Interviewer: What chemical problem does this site on rosid actin pose for a binder?

Designer: It mixes aromatic and aliphatic side chains with charged ones and with exposed strand backbone. Covering nonpolar surface is generally favorable, but polar groups stripped of water need new partners.

Interviewer: The actin sequence is: MDFDEKQAVVCDNGSGLVKAGFAGDDAPCVVFPSVIGWPRNKHAMIGIGQKEMYLGDEAQARRGVLRLSYPIDHGMVRDWEAMERLWQHTFEKELRVSIEERPVLLTEPPLNPKFNKEKMVEIMFEAFEIPATYVAIQAVLSLYASGRTTGKTKSYL

The starting design, a helical minibinder of 83 residues, is: RRRSEKKREKYRFMIEMNDALDALALYHGEKDEAGEFDFEEFLEDVKEAFKEIDKKIEDEEVKEEVDEYFREVIKMLKQVFEQ

Backbone model:
């Protein structure tokens, strides 16, 4: 019995680390720093293949020549333009999926303002054109991860 | 402008459905700790909550888009919890 449906993407956007993977897996597939950087001076960048910006580990490795931005503070997004770029990096470069074909589970901190949740949903549909999103309180995400054994009393394989 | 207002209304209802799902997941998760979790019961509670929210939607275009979201969420929950 082969399921051709794609797993939902799970993305836990922390202030220090992004943790992302697929629903049903025991652990995140990727973990990287929640940071984005732009060159301080275009003329200081040397070599073929220089980028206009760097994310995650690449940004951290080049911090001496970059202006760094940290989109998330205490679990809350403070820079939506940077956050959108961080999500794009997560989906395209780290997970390497066609995100428009997958539902996305996101995390939010406790007491997240309603505006922030609304903005997260808006960006997922407008920028990434995903079929569905669910923004879950972090405690609920842990439940989904542990409860993926639907019918614990029924499925003893 | 009217289109922008409809998008904001759509997202507001999606958020309301999202909040209801959180509450139900926490409630049924307490049952899971006691070994009493029943996915069919959970799913029926979710569908009932979504129906109550759907009744509040007056604009037909908004209602259609929120219904599509509802169907996709139900499909996603089945993928996570069913085999």
């Amino acid at each position: 019995m082969d399921f051709d449906e794609k797993q939902a993407v799970v993305c836990d956007n922390g202030s220090g680390l992004v943790k992302a993977g697929f629903a049903g897996d025991d652990a995140p597939c990727v973990v990287f720093p929640s940071v984005i950087g732009w060159p301080r001076n275009k003329h200081a960048m040397i070599g073929i293949g220089q980028k206009e910006m760097y994310l995650g580990d690449e940004a951290q490795a080049r911090r001496g020549v970059l202006r760094l931005s940290y989109p998330i503070d205490h679990g809350m997004v403070r820079d939506w333009e940077a956050m959108e770029r961080l999500w794009q990096h997560t989906f395209e470069k780290e997970l390497r999926v066609s995100i428009e074909e997958r539902p996305v589970l996101l995390t939010e901190p406790p007491l997240n303002p309603k505006f922030n949740k609304e903005k997260m949903v808006e960006i997922m549909f407008e920028a990434f054109e995903i079929p569905a999103t669910y923004v879950a309180i972090q405690a609920v995400l842990s439940l989904y991860a542990s409860g993926r054994t639907t019918g614990k009393t029924k499925s003893y394989l | 402008r009217r289109r922008s207002e409809k998008k904001r209304e759509k997202y507001r209802f999606m958020i309301e459905m999202n909040d209801a799902l959180d509450a139900l997941a926490l409630y049924h998760g307490e049952k899971d700790e006691a070994g009493e979790f029943d996915f069919e019961e959970f799913l029926e509670d979710v569908k009932e909550a979504f129906k109550e929210i759907d009744k509040k939607i007056e604009d037909e275009e908004v209602k259609e888009e929120v219904d599509e979201y509802f169907r996709e969420v139900i499909k996603m929950l089945k993928q996570v919890f069913e085999q």

Designer: Every structure and effect on binding here is a computed estimate, untested by experiment. Each round is compared with the parent sequence, meaning the best design so far.

Interviewer: In which direction do the binder mutations K7R, M76Y and V80E push binding?

Designer: Sharply downward, in the prediction. In the parent sequence, K7 forms a salt bridge with actin's E126, M76 nestles among actin's A8, P103, L105 and Y134, and V80 grazes the target. The variant has no reliable placement. Tyrosine may crowd that nonpolar patch, or glutamate may resist burial, but the effects cannot be separated. None is kept.

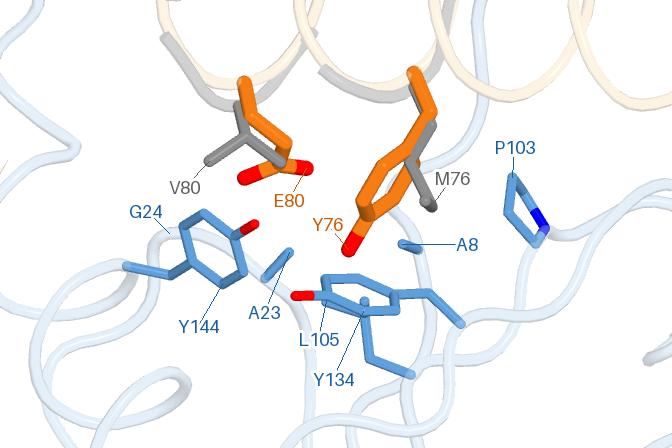
M76Y and V80E are overlaid on the parent pose, with old side chains gray, new ones orange and actin residues, including A8, L105, Y134 and Y144, blue. Each close-up shows one of several predicted models, with close polar atoms joined by dashes; the text follows the consensus of the predictions, so the two can differ.

Interviewer: What do L21N, A25V and Q79E do to affinity?

Designer: They greatly reduce predicted affinity and are dropped. L21 originally rests against actin's Y134 and A25 against actin's Y144, while Q79 only brushes actin's K6. No dependable complex emerges, so I can only suggest that asparagine or the bulkier valine fits poorly against those rings.

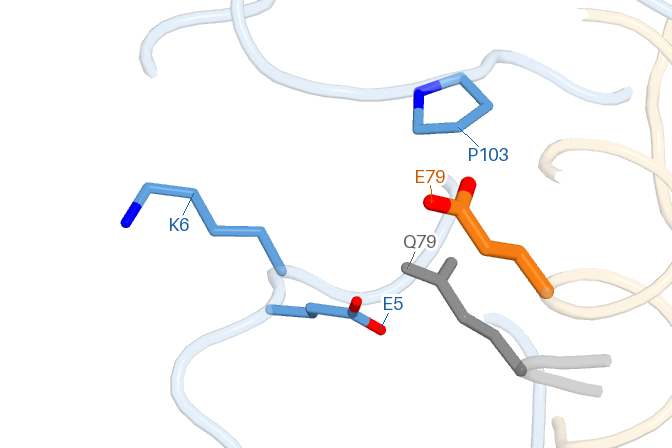
Q79E is overlaid on the parent pose near actin's E5, K6 and P103.

Interviewer: Consider K7Q, Y69F and L77E. Do they raise, lower or preserve binding?

Designer: They lower modeled binding severely, leaving no credible docking, and the parent sequence stands. Glutamine cannot keep the salt bridge to actin's E126, phenylalanine lacks the hydroxyl for bonding to actin's T133 backbone, and glutamate brings charge near actin's Y144. Any of these could contribute.

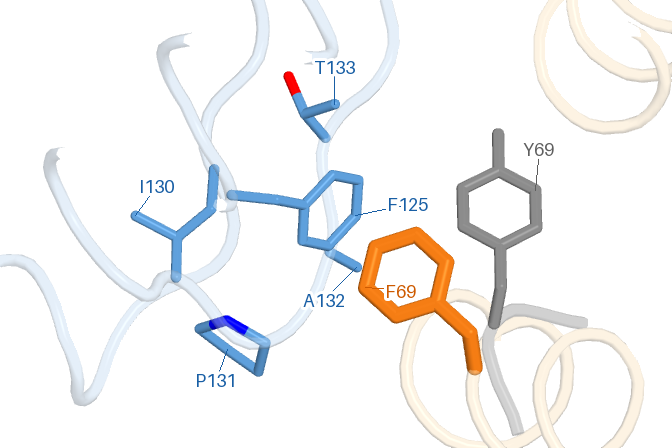
Y69F is overlaid on the parent pose beside actin's F125, A132 and T133.

Interviewer: Assess whether the D32N, Q79M and F81S variant is likely to gain or lose affinity.

Designer: Likely neither; predicted affinity holds, and the variant is not adopted. Position 32 loses a faint contact with actin's L143, M79 reaches actin's F3, and S81 retains little of the phenylalanine's contact with actin's Y144. The binder's F37 also settles against actin's L143 and G147, so gains may offset losses.

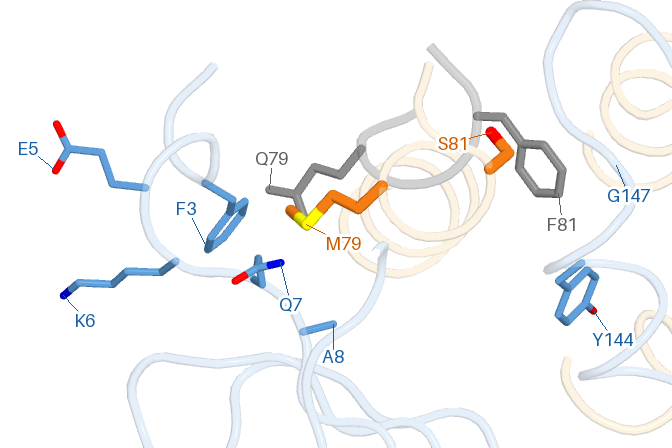
Q79M and F81S appear with actin's F3, K6, Y144 and G147.

Interviewer: Which way do N18M, L21I and D22N move binding?

Designer: Strongly upward, by prediction, and all three enter the parent sequence. M18 gives up a hydrogen bond to actin's V135 backbone but adds contact with actin's V121 and T133. I21 stays against actin's Y134. D22 sits close to actin's E108, a like charge; N22 removes that pairing, keeps the hydrogen bond to actin's Y134 and bonds to the backbone of actin's V135 and I137. Less repulsion, more nonpolar burial and satisfied backbone groups plausibly all help, though the credit belongs to the set.

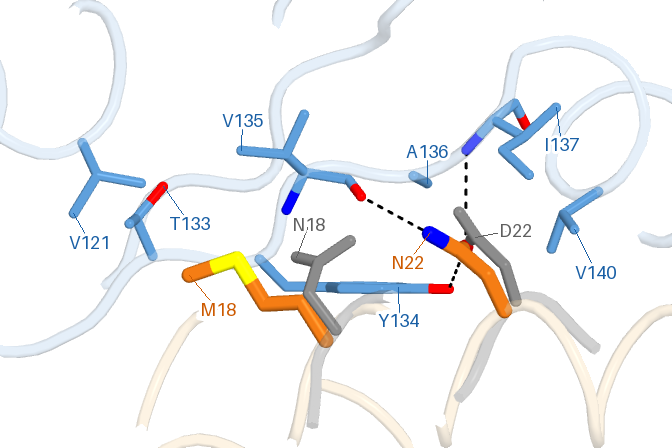
D22N and N18M appear with actin's V121, Y134, V135 and I137.

Interviewer: What happens to affinity with N22Y, M76F and F81W?

Designer: It is predicted to fall steeply, so they are discarded. Larger rings replace N22 along actin's V135 and I137, M76 by actin's P103 and L105, and F81 against actin's Y144. Crowding and lost hydrogen bonds are reasonable suspects, but the modeled arrangement is too uncertain to tell.

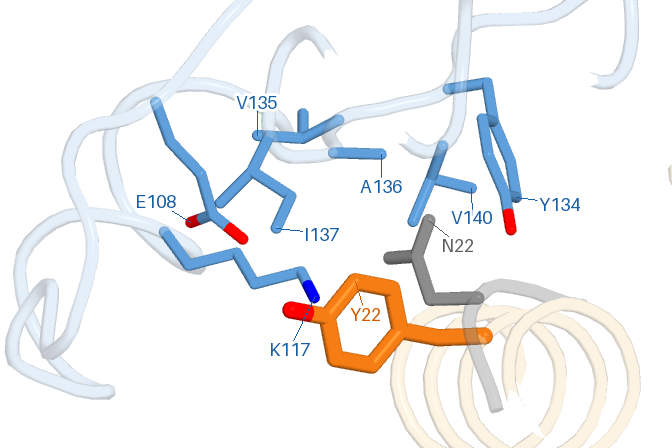
N22Y appears with actin's E108, Y134, V135 and I137.

Interviewer: Consider M76L alone. Does it raise, lower or preserve binding?

Designer: It raises predicted binding and joins the parent sequence. Leucine keeps the methionine's contacts with actin's P103, V104 and Y134 while giving up those with A8, L105 and T133. Elsewhere, the binder's G29 backbone gains a hydrogen bond to actin's Y144, and the binder's L26 meets actin's I137. A shorter, less flexible nonpolar side chain may let the helices seat better.

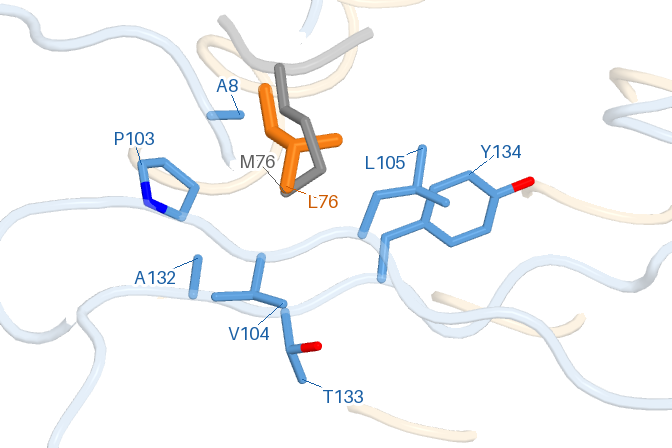
M76L appears among actin's A8, P103, V104, L105 and Y134.

Interviewer: Is a variant with E30D, L76Q and E82N likely to gain or lose affinity?

Designer: Likely to lose a great deal, the prediction says, so it is set aside. Positions 30 and 82 have little or no target contact either way. Q76 merely skims actin's A8 and P103, the binder shifts, and its N22 loses the bond to actin's I137 backbone. A polar amide in the leucine's nonpolar seat is the likeliest cause, though it is not isolated.

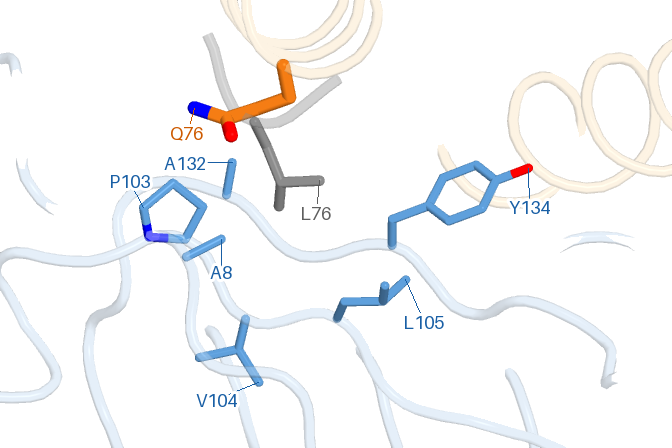
L76Q appears with actin's A8, P103, V104 and Y134.

Interviewer: In which direction do N22L, G29M and Q83L push binding?

Designer: Far downward in the model, and none carries forward. L22 cannot make asparagine's side-chain hydrogen bonds and hardly reaches actin's E108 and Y134. M29 lies against actin's L143 and Y144, replacing glycine's backbone bond to the latter, while position 83 stays marginal. I infer that the added nonpolar contact cannot repay the lost bonds.

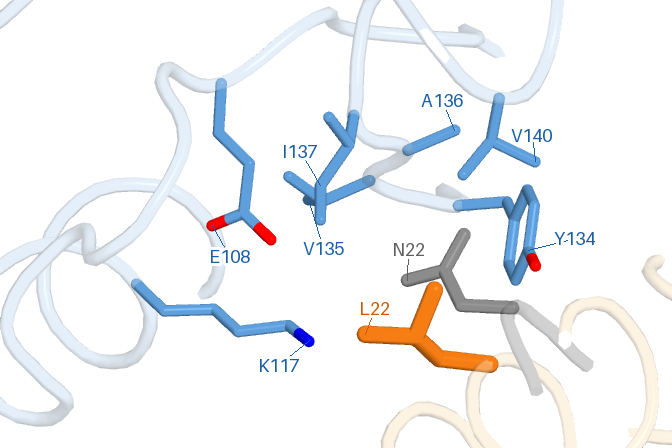
N22L appears with actin's E108, Y134, V135 and I137.

Interviewer: What does Y69N do to affinity?

Designer: It leaves predicted affinity about the same, so the parent sequence keeps tyrosine. Asparagine loses contact with actin's F125 but still touches actin's A132 and bonds to its T133 backbone, suggesting that the ring is dispensable. Other helix 3 residues gain contacts, while the binder's N22 and A25 each lose a hydrogen bond.

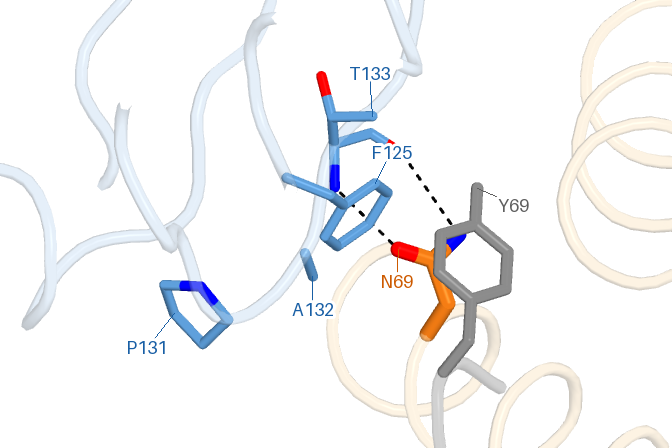
Y69N appears with actin's F125, A132 and T133.

Interviewer: Take R12A, E72F and L77F. Is binding raised, lowered or preserved?

Designer: Predicted binding is lowered substantially, and they are dropped. Position 12 has no lasting target contact. Position 72 moves from actin's P131 to P103 and A132, and position 77 from actin's Y134 to Y144. The binder shifts, separating its M18 from actin's V121 and its N22 from actin's Y134. The new rings may displace helix 1 indirectly.

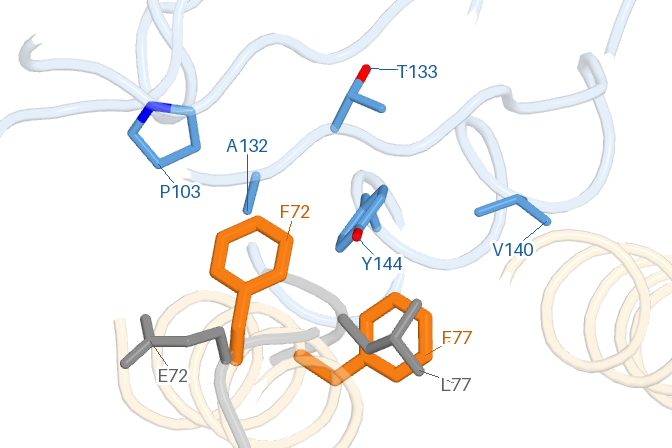
E72F and L77F appear near actin's P103, A132 and Y144, with the old binder overlaid on the new pose.

Interviewer: Assess whether Q83F is likely to gain or lose affinity.

Designer: Likely neither; computed affinity holds, and glutamine stays. The binder's terminal residue trades a glancing contact with actin's K152 for a place against actin's T149 and T150. A chain end may be too mobile to profit from that.

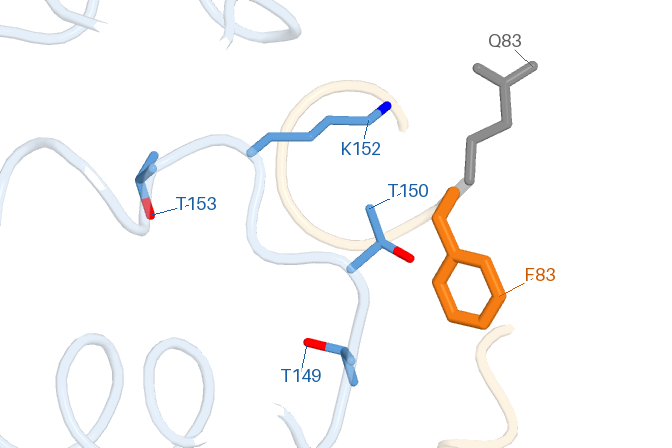
Q83F appears with actin's T149, T150 and K152.

Interviewer: Which way do A34D, Y69N and F81M push binding?

Designer: Upward, as modeled, and all three join the parent sequence. Position 34 makes no persistent target contact, and N69 again keeps the bond to actin's T133. M81 leaves actin's Y134 and V140, stays on Y144 and reaches G147, while the binder's F42 also meets actin's Y144. Since Y69N alone is neutral, the gain presumably needs at least one of its companions.

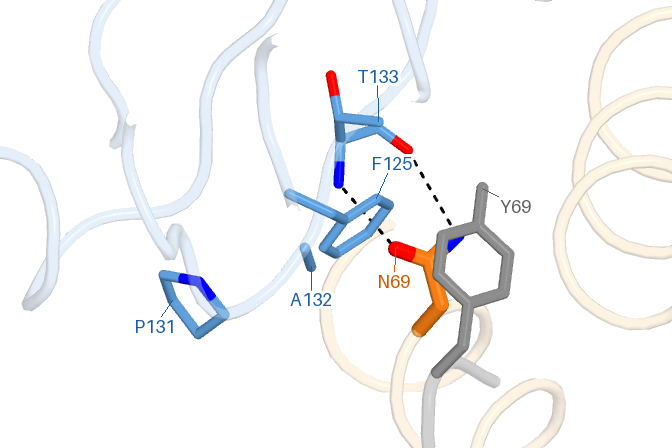
Y69N appears beside actin's F125, P131, A132 and T133.

Interviewer: What do K7R, M18F and I21T do to affinity?

Designer: They leave it essentially alone in the prediction and are not retained. Arginine preserves the salt bridge to actin's E126. F18 loses actin's V121 but still covers its T133 through V135, and T21 remains against actin's Y134. The replacements seem to do much the same jobs.

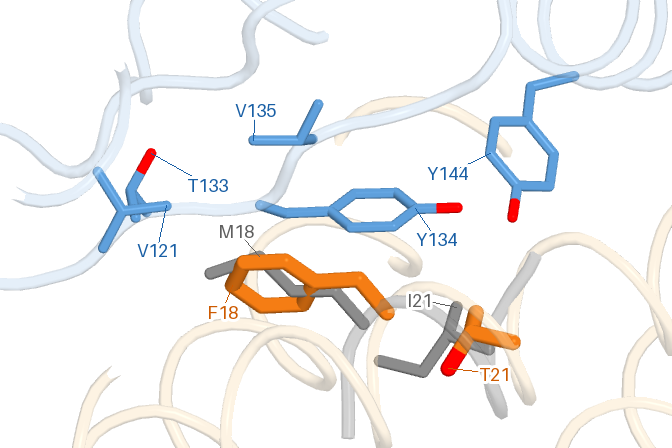
M18F and I21T appear with actin's V121, T133, Y134 and V135.

Interviewer: Consider M18K, D19G and Q83D. Do they raise, lower or preserve binding?

Designer: They lower expected binding drastically and are rejected. With no trustworthy structure, the reasons are conjecture. Lysine brings charge to the methionine's place beside actin's V121 and Y134. Glycine removes the salt bridge to actin's K117 and may loosen the helix. What aspartate does to Q83's contact with actin's R148 is unclear.

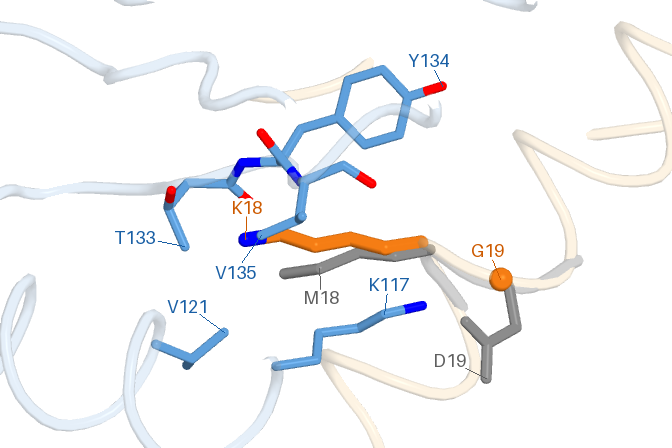
M18K and D19G are overlaid on the parent pose near actin's K117, V121 and Y134.

Interviewer: Is L76D likely to gain or lose affinity?

Designer: Likely to lose heavily, by prediction, so leucine stays. Aspartate still touches actin's A8 and L105 and adds P103, but those side chains offer its charge no replacement for water, which probably explains the loss. The binder's Q79 also loses hydrogen bonds to actin's A8 and G24.

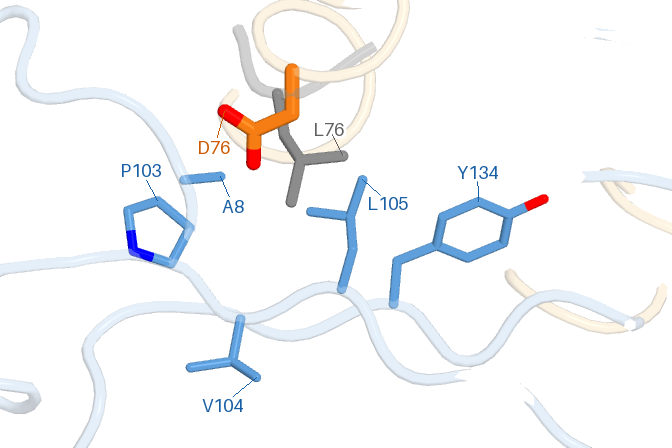
L76D appears among actin's A8, P103, L105 and Y134.

Interviewer: In which direction do K7R, E36M and Q79I push binding?

Designer: Nowhere; modeled binding stays put, as does the parent sequence. R7 keeps the bridge to actin's E126, and M36 newly reaches actin's G147. I79 stays against actin's A23 but forfeits hydrogen bonds to the backbone of actin's K6, A8 and G24. These changes may cancel, or each may matter little.

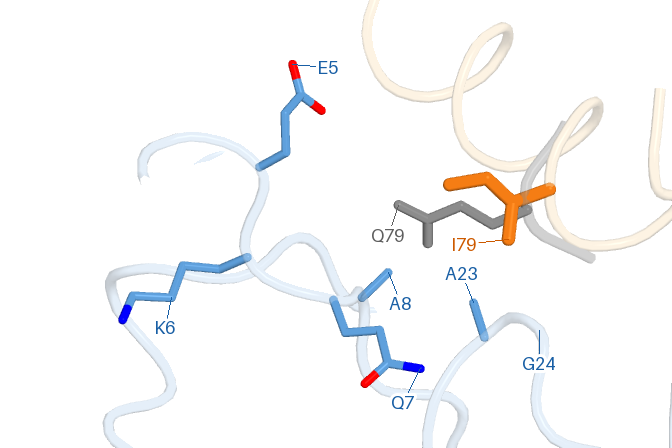
Q79I appears with actin's K6, A8, A23 and G24.

Interviewer: What does Q79F alone do to affinity?

Designer: It leaves predicted affinity about level and is not kept. Phenylalanine also touches actin's A23 and gives up the same hydrogen bonds. Perhaps those bonds to actin's loops are worth little more than bonds to water.

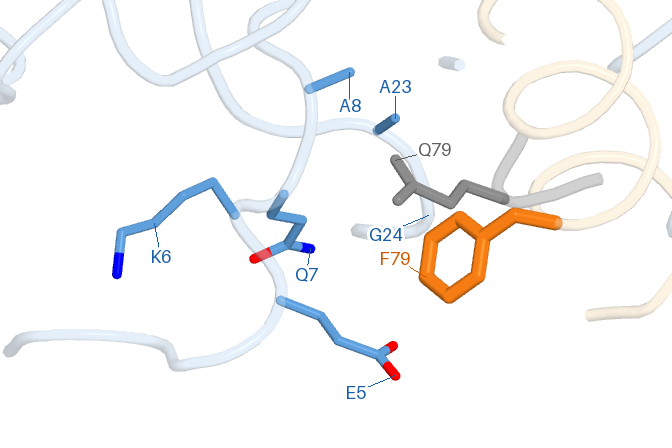
Q79F appears with actin's K6, A8, A23 and G24.

Interviewer: Consider F42L. Does it raise, lower or preserve binding?

Designer: It preserves computed binding, and phenylalanine remains. F42 leans from helix 2 onto actin's Y144, which leucine scarcely reaches. Other binder residues also cover that tyrosine, possibly making this contact redundant.

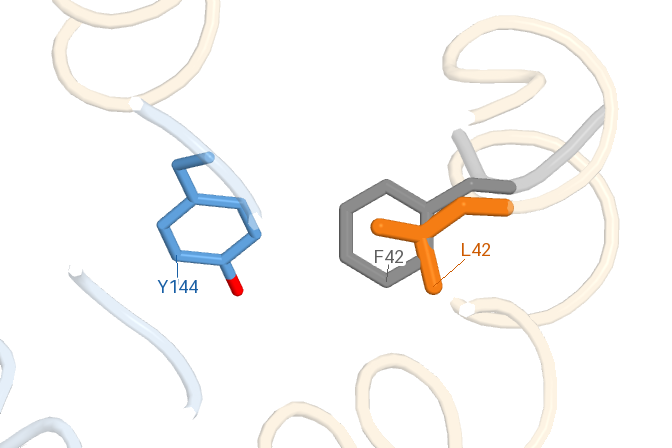
F42L appears beside actin's Y144.

Interviewer: Which design comes out best overall?

Designer: The one carrying N18M, L21I, D22N, A34D, Y69N, M76L and F81M. It is predicted to bind far better than the start, with a confidently modeled interface.

Its sequence is: RRRSEKKREKYRFMIEMMDAINALALYHGEKDEDGEFDFEEFLEDVKEAFKEIDKKIEDEEVKEEVDENFREVIKLLKQVMEQ

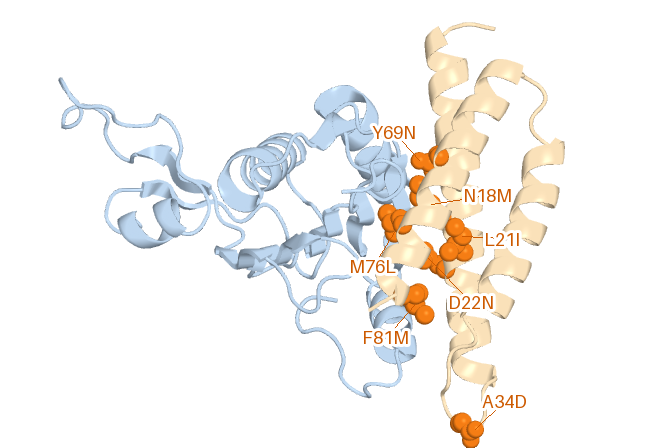
The whole final complex shows actin in pale blue and the binder in pale orange, with side chains that differ from the start as orange spheres.

Interviewer: What does this target want from a binder?

Designer: The predictions favor nonpolar coverage around actin's Y134, with neutral hydrogen-bonding groups along the neighboring strand backbone. On binder helix 1, that means methionine or phenylalanine at 18 and asparagine at 22, although the evidence for both positions comes from combined mutations. The binder's Y11, M14 and I15 cover the actin helix bearing V121 and F125, but are never varied. A positive residue at binder position 7 pairs with actin's E126, and the binder's D19 with actin's K117.

On helix 3, the clearest preference is leucine at 76, facing the nonpolar patch around actin's A8 and L105. Position 69 accepts tyrosine or asparagine, both of which bond to actin's T133 backbone. The binder's A25, L77, V80 and M81 surround actin's Y144 with aliphatic side chains, while positions 42, 79 and 83 tolerate some change.

The predictions argue most directly against a negative charge at 76. Less directly, because other mutations come along, they disfavor an amide or aromatic ring there, lysine at 18, glycine at 19, leucine or tyrosine at 22, and phenylalanine at 72 and 77.